The target is a monooxygenase from Aeromonas.

Target sequence: MCWSRGSSAMPLAKSITREPGFISKIWTENPHTGEAGGIYLFEDEASALAYAKMHEQRVLAMGASAVQYKLFDVNEPLSRITRGIV

Starting minibinder sequence: SVRAAAGGDGPVALTIRVSPPDHPPDSPEFDRIERRTLRLMRRLEREGGKDPTEADMAAQLAIAMRLAKEAAQ

Folding the sequences together gives this model.
């Protein structure tokens, strides 16, 4: 995600693969609203929350006008059936 | 910003939605934001080095897309 004139978010994508507890991210964007974001899997709540709080502050410092985040427990049995997790 | 707390011990799904800057693209405020963003990307590039493999990204993307679809419902 980048506000710049064609700058790639590839360095950010590489960086997140090394974040504690990170499993995966779907990168999301809405061209109608200009919103960007992601849907992430983390190994546990502490890792997910630590990342969310750090990233919220980072994007606010970079000029984002708002940040929303939510955490959800994963229903592992159902998610394995539908292949939402391994 | 809106937050919900998870209470379980297993894996957690996290959704983040970031709204763009309020300033018009040609404003001095937007230019400062753009320069900060570019500096961050250059720093991450120096520190990171390697791309995730295409196989890593493809495998995890398929799994995470199902969660995205469910969360959007």
């Amino acid at each position: 995600m980048c506000w710049s004139r064609g700058s790639s978010a590839m360095p950010l994508a590489k960086s997140i693969t090394r974040e504690p507890g990170f499993i995966s991210k779907i990168w999301t964007e809405n061209p109608h609203t200009g919103e960007a974001g992601g849907i992430y899997l983390f190994e546990d709540e502490a890792s997910a929350l630590a990342y969310a709080k750090m990233h919220e502050q980072r994007v606010l410092a970079m000029g984002a006008s708002a940040v929303q985040y939510k955490l959800f427990d994963v229903n592992e049995p159902l998610s394995r059936i539908t292949r939402g997790i391994v | 910003s809106v937050r919900a707390a998870a209470g379980g011990d297993g894996p957690v799904a996290l959704t983040i939605r970031v709204s763009p800057p309020d300033h018009p693209p040609d404003s001095p405020e937007f230019d400062r934001i753009e320069r900060r963003t570019l500096r961050l990307m250059r720093r991450l590039e120096r520190e990171g080095g390697k791309d995730p493999t295409e196989a890593d990204m493809a495998a995890q993307l398929a799994i995470a897309m199902r969660l995205a679809k469910e969360a959007a419902q």

All structures and binding effects described here are computational predictions, not measurements.

## Variant 1

Changing binder methionine 41 to glutamine is predicted to leave the stability of the complex about the same. This position in the first helix exchanges packing against target Pro11 and Leu12 for contact with target Ser8. New contacts elsewhere may offset the lost hydrophobic packing. The starting design remains the parent, which is replaced only when a variant improves on it.

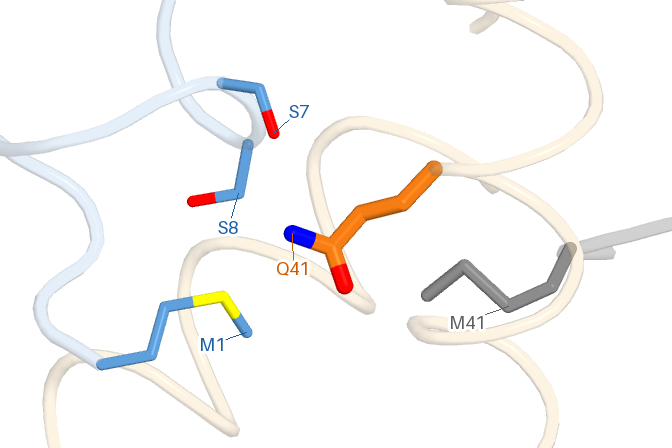
Methionine 41 (gray, overlaid on the new pose) to glutamine (orange), with target Met1, Ser7 and Ser8 in blue. Dashes in these pictures mark polar contacts in a single prediction; the description keeps to bonds found in a majority of the models.

## Variant 2

Proline 20 to threonine is predicted to destabilize the complex. Just beyond the binder's strand, the proline rests against target Trp3, Gly34 and Glu35, and its backbone hydrogen-bonds to target Ser65. The variant cannot be placed reliably, perhaps because the rigid ring helps shape this loop.

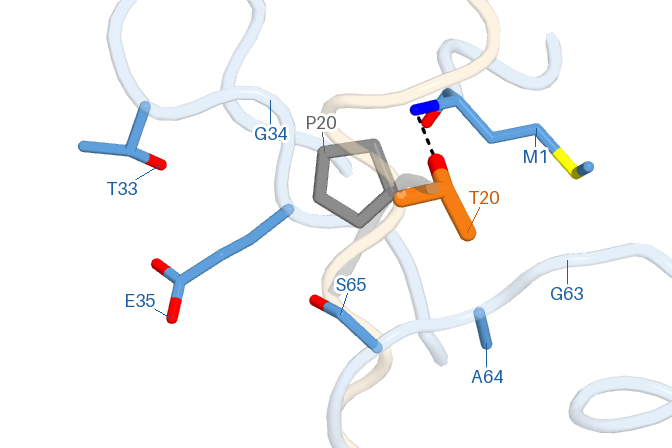
Proline 20 to threonine, with target Gly34, Glu35 and Ser65.

## Variant 3

Together, leucine 14 to tryptophan, serine 19 to proline, isoleucine 33 to valine and glutamate 47 to arginine are predicted to destabilize the complex strongly. No dependable pose emerges. Tryptophan may overfill the leucine's pocket, lined by target Tyr40, Phe42, Ala48, Ala52, Tyr69 and Leu71. Proline also removes a backbone hydrogen-bond donor where the strand pairs with target Ser65 and Ala66, but neither effect is isolated.

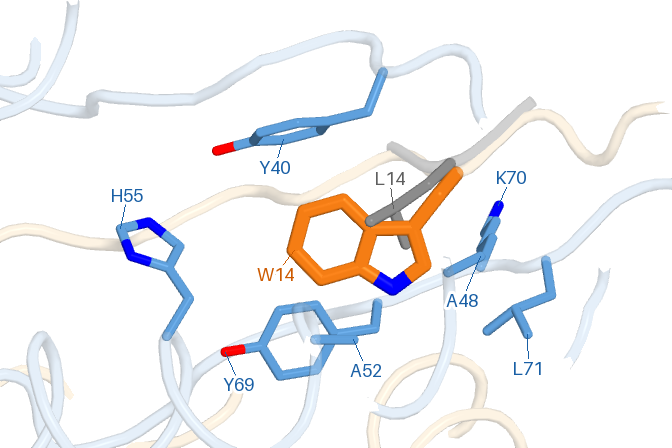
Leucine 14 to tryptophan, with target Tyr40, Tyr69 and Leu71.

## Variant 4

Glycine 7 to histidine, leucine 14 to methionine, proline 21 to leucine and threonine 37 to valine are jointly predicted to destabilize the complex. The binding geometry becomes uncertain. Flexible methionine may fit the Leu14 pocket less well, or the binder's loop may miss the proline that lies against target Trp3 and Gly63.

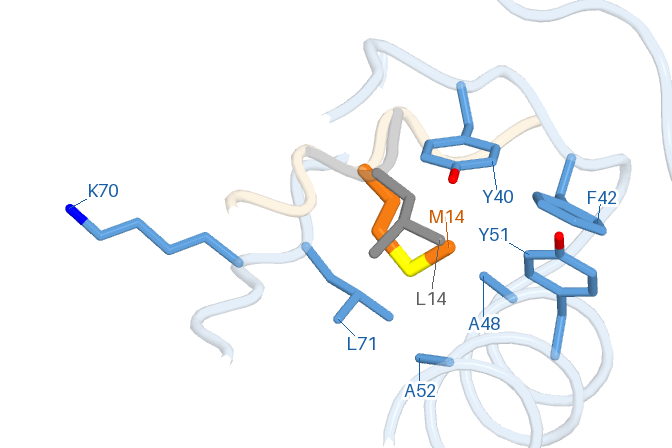
Leucine 14 to methionine, with target Tyr40, Phe42 and Leu71.

## Variant 5

With proline 11 to valine, arginine 36 to valine, leucine 61 to alanine and arginine 66 to lysine, predicted stability is essentially unchanged. Just before the strand, binder Val11 retains contact with target Val74 and Glu76 and also reaches Ile23 and Leu41. Of the helical changes, only the alanine touches the target. The added contacts bring no net benefit.

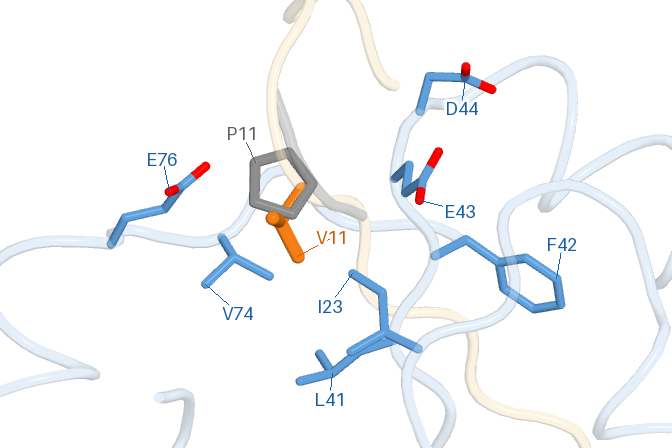
Proline 11 to valine, with target Ile23, Leu41, Val74 and Glu76.

## Variant 6

Isoleucine 33 to serine is predicted to destabilize the complex. The isoleucine only grazes target Met62, so its contacts do not explain why the variant lacks a reliable pose. A small polar residue might weaken the binder's first helix or its internal packing.

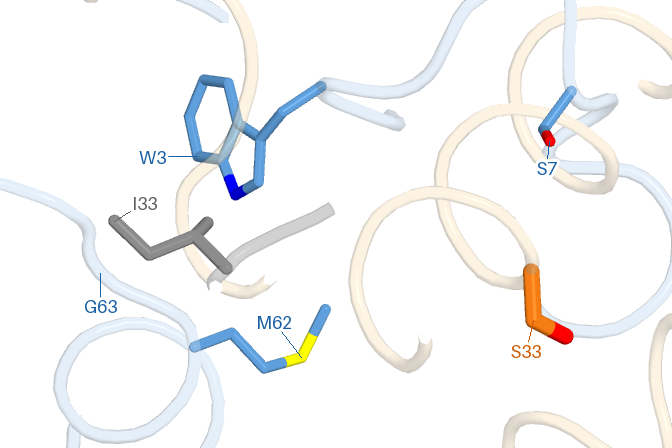
Isoleucine 33 to serine, overlaid on the parent's pose, with target Met62 and Gly63.

## Variant 7

Alanine 13 to leucine is predicted to stabilize the complex. This strand position keeps its backbone hydrogen bond to target Phe72, while the longer side chain now packs against target Ile39 and Phe72. Covering hydrophobic surface beyond alanine's reach probably accounts for the gain. This variant becomes the parent.

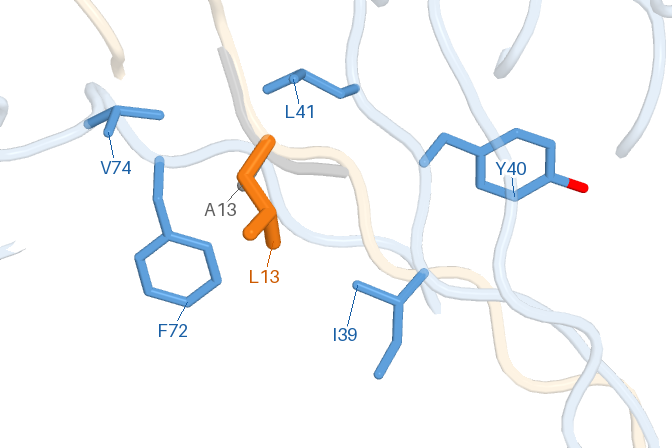
Alanine 13 to leucine, with target Ile39 and Phe72.

## Variant 8

Changing leucine 38 to asparagine has little predicted effect. In the first helix, packing against target Ser7 gives way to hydrogen bonds with target Ser4 and Ser7. These polar partners suit an amide, although losses elsewhere, including a salt bridge to target Arg5, may cancel any benefit.

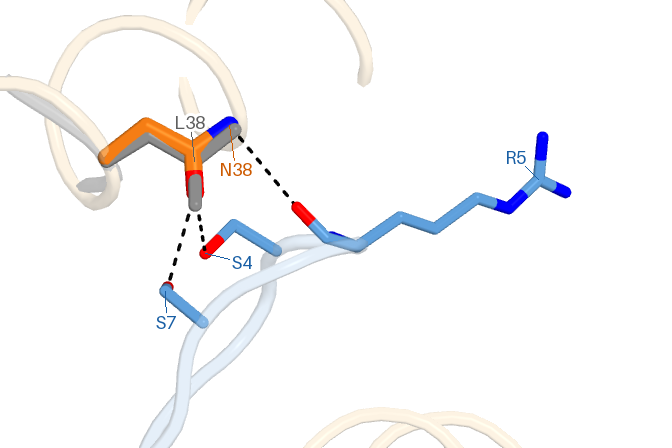
Leucine 38 to asparagine, with target Ser4, Arg5 and Ser7.

## Variant 9

Combining leucine 40 to valine, leucine 44 to glutamine, glutamate 45 to glutamine and alanine 71 to glycine is predicted to destabilize the complex. The binder shifts. Its position 40 loses target Arg58 and Met62, position 44 loses target Leu12, and position 45 loses target Pro11. Reduced packing along the first helix is a plausible cause, though glycine could also weaken the second helix.

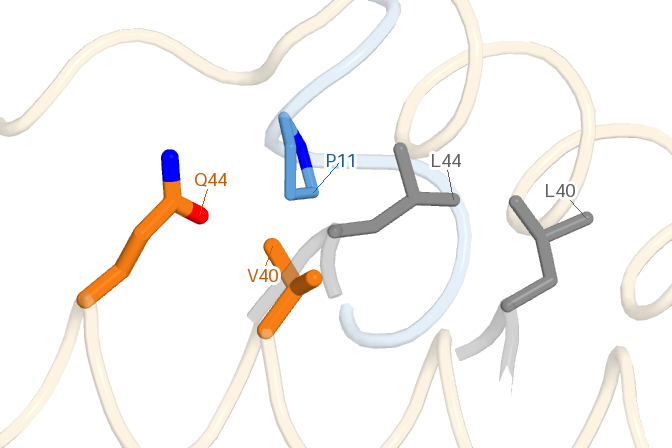
Leucine 44 to glutamine and leucine 40 to valine, with target Pro11 and the parent overlaid on the new pose.

## Variant 10

Arginine 3 to tyrosine, proline 21 to alanine, leucine 38 to arginine and isoleucine 63 to leucine are together predicted to destabilize the complex severely. In the parent, the proline meets target Trp3 and Gly63, and Leu38 meets target Ser7. A looser loop could contribute, but without a trustworthy pose the cause is unresolved.

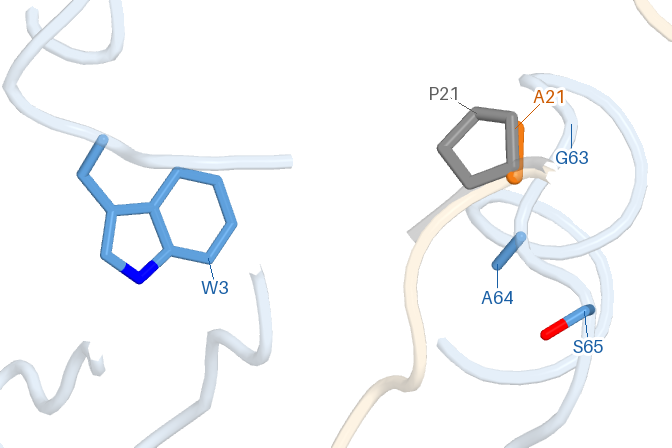
Proline 21 to alanine, with target Trp3 and Gly63.

## Variant 11

Leucine 14 to asparagine is predicted to destabilize the complex greatly. The binder no longer has a well-defined placement. Its leucine sits among target Tyr40, Phe42, Tyr69 and Leu71, where a polar amide would probably shed water without finding adequate hydrogen-bond partners. This single change supports the importance of hydrophobic packing here.

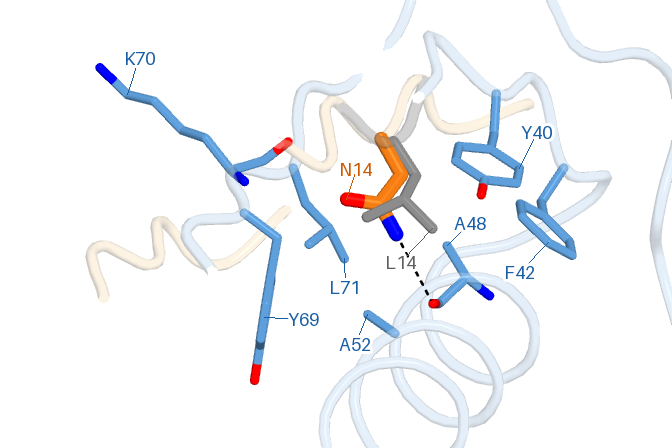
Leucine 14 to asparagine, with target Tyr40, Phe42, Tyr69 and Leu71.

## Variant 12

Serine 19 to lysine is predicted to be roughly neutral. Backbone pairing with target Ser65 and Ala66 persists, and the lysine also reaches target Glu35, without forming a salt bridge. At this end of the strand, the backbone may matter more than extra side-chain contact.

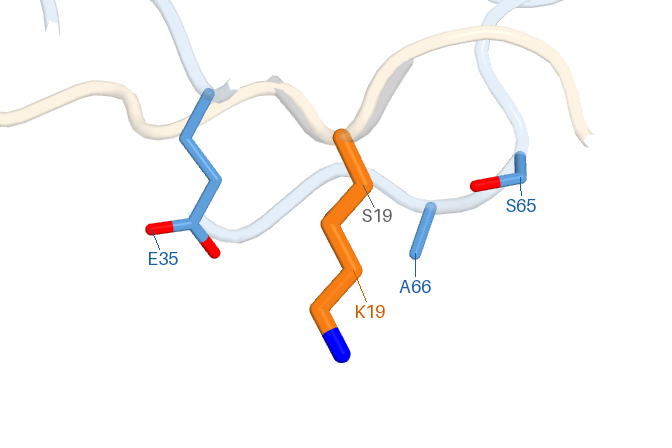
Serine 19 to lysine, with target Glu35, Ser65 and Ala66.

## Variant 13

For proline 20 to arginine, the prediction is a large destabilization. The ring that lies against target Gly34 and Glu35 is removed, and no clear pose remains despite the nearby acidic residue. As with threonine, the result suggests that proline's compact, constrained shape suits this site.

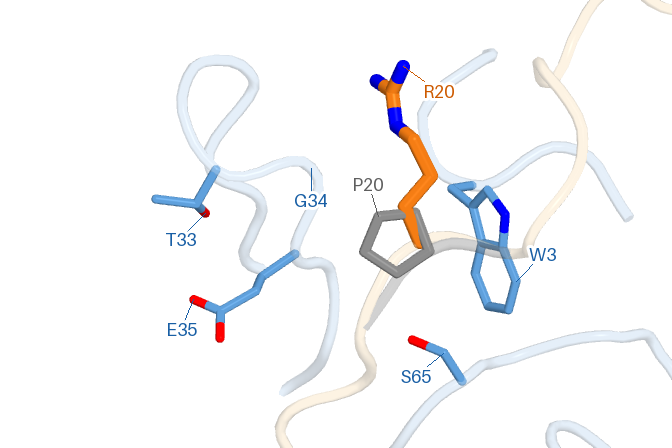
Proline 20 to arginine, with target Gly34, Glu35 and Ser65.

## Variant 14

Leucine 13 to alanine, leucine 14 to alanine, serine 19 to asparagine and aspartate 51 to valine are collectively predicted to destabilize the complex strongly. The alanines strip hydrophobic bulk from both faces of the strand, and valine cannot maintain the aspartate's salt bridge to target Lys14. Either could contribute, as the variant's contacts cannot be established.

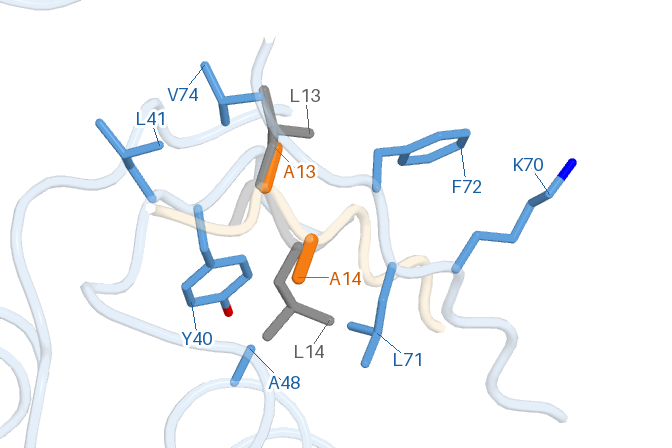
Leucines 13 and 14 to alanine, with target Tyr40, Leu71 and Phe72.

## Variant 15

A variant carrying leucine 13 to glutamate, arginine 17 to phenylalanine, leucine 38 to glutamate and leucine 44 to methionine is predicted to destabilize the complex sharply. Its pose is undetermined. Possible causes include a charge beside hydrophobic target Ile39 and Phe72, and loss of the arginine's side-chain hydrogen bond to target Gln68.

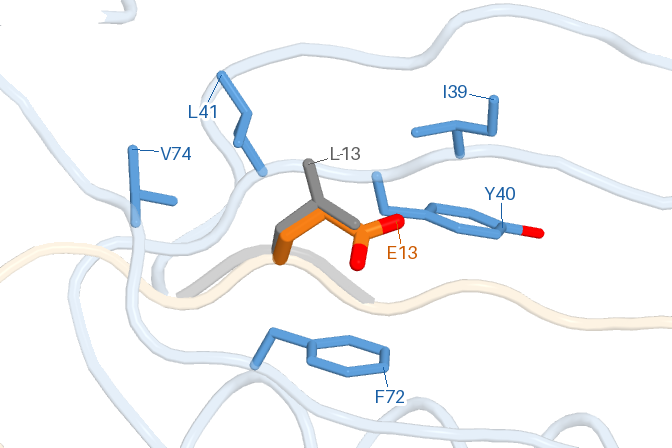
Leucine 13 to glutamate, with target Ile39 and Phe72.

## Variant 16

Together, valine 2 to alanine, proline 11 to arginine, lysine 50 to alanine and methionine 57 to glutamine are predicted to stabilize the complex strongly. The binder settles into a shifted pose. Where the proline touches only target Glu76, arginine forms a salt bridge with it, packs against target Ile23 and Glu43, and hydrogen-bonds to the backbones of target Val74 and Val86. The acidic neighbors may outweigh repulsion from nearby target Arg80.

In the second helix, glutamine lies against target His55, Arg58, Val59 and Met62, whereas methionine has no persistent contact. Neither alanine engages the target, making binder positions 11 and 57 the likelier contributors, although no change is isolated. All four pass into the new parent.

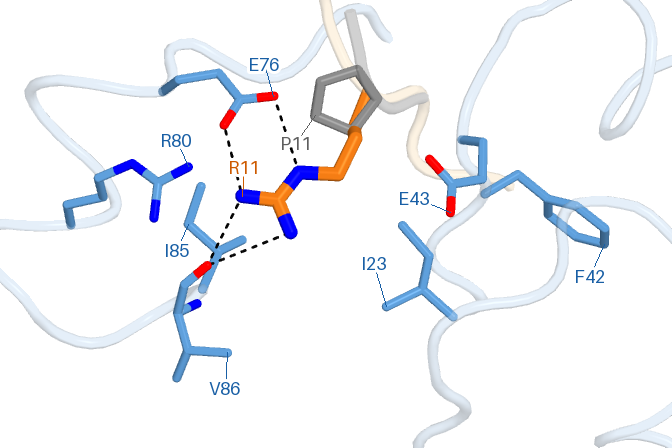
Proline 11 to arginine, with target Ile23, Glu43, Glu76, Arg80 and Val86.

## Variant 17

Alanine 4 to asparagine, glycine 10 to tyrosine, serine 19 to tyrosine and arginine 42 to tryptophan are jointly predicted to destabilize the complex greatly. No credible pose results. Since binder position 19 tolerates lysine, size alone there is a weak explanation. Tyrosine at position 10 might crowd target Glu43 and Asp44, which the glycine only brushes.

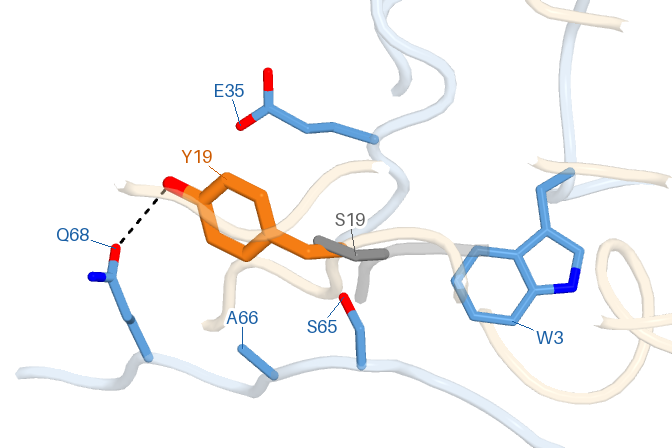
Serine 19 to tyrosine, with target Glu35, Ser65 and Ala66.

## Variant 18

Combining leucine 14 to phenylalanine, glutamate 54 to proline, aspartate 56 to glutamate and alanine 59 to lysine is predicted to destabilize the complex severely. Phenylalanine still occupies the pocket, but the binder moves. In its second helix, position 56 loses a salt bridge to target Lys25 and hydrogen bonds to target Tyr40 and Tyr51, while position 59 leaves target Trp27. Disruption of this helical face may therefore matter more than the pocket change.

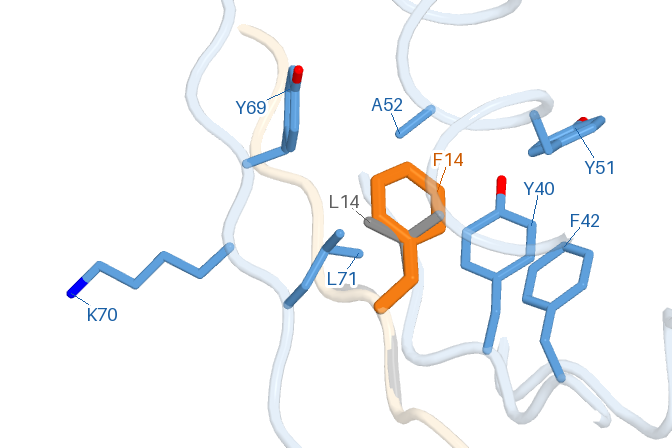
Leucine 14 to phenylalanine, with target Tyr40, Phe42 and Tyr51.

## Variant 19

With leucine 13 to glutamate, arginine 17 to asparagine, proline 21 to glutamine and glycine 48 to glutamate, a large destabilization is predicted. Both strand positions keep their backbone pairing, but position 13 loses packing against target Phe72, and position 17 loses its salt bridge to target Glu35 and side-chain hydrogen bond to Gln68. The loop positions give up contacts with target Gly63 and Arg18. Backbone pairing alone appears insufficient.

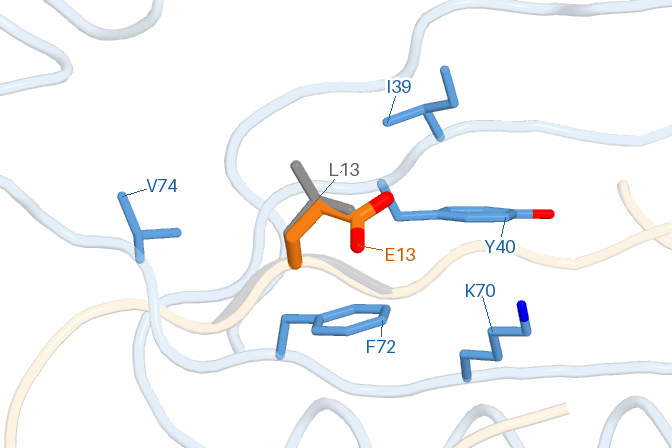
Leucine 13 to glutamate, with target Ile39, Lys70 and Phe72.

## Final design and target preferences

The best design is variant 16, predicted to form a much more stable complex than the start. It carries valine 2 to alanine, proline 11 to arginine, alanine 13 to leucine, lysine 50 to alanine and methionine 57 to glutamine.

Final sequence: SARAAAGGDGRVLLTIRVSPPDHPPDSPEFDRIERRTLRLMRRLEREGGADPTEADQAAQLAIAMRLAKEAAQ

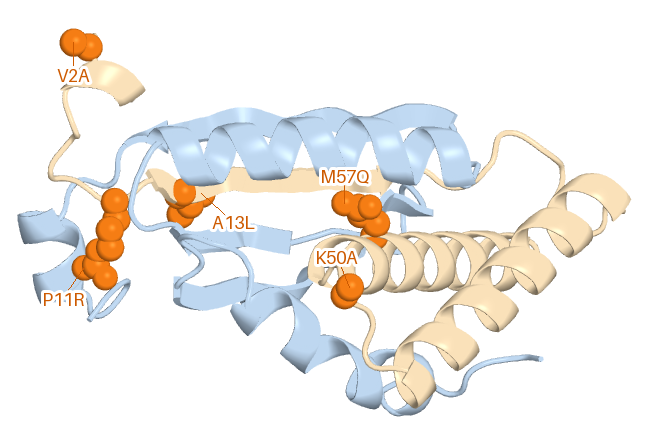
The final complex, with the target pale blue, the binder pale orange and side chains that differ from the start as orange spheres.

The predictions favor a binder strand, residues 12 to 19, that pairs with target backbone along both edges and carries hydrophobic side chains on both faces. Single changes support leucine at 13, against target Ile39 and Phe72, leucine at 14, in the aromatic pocket, and proline at 20, just past the strand. Binder Ile33 is also preferred over serine.

Evidence from combined changes is less certain. It favors arginines at binder positions 11 and 17, facing target Glu76 and Glu35. In the second helix, it favors aspartate at 56 for target Lys25, Tyr40 and Tyr51, glutamine at 57, and a small residue at 59 beside target Trp27.

Binder positions 19, 38 and 41 tolerate some polar replacements. The predictions argue against polar or charged residues at 13 and 14, replacement of Pro20, and changes that reduce either helix's packing against the target.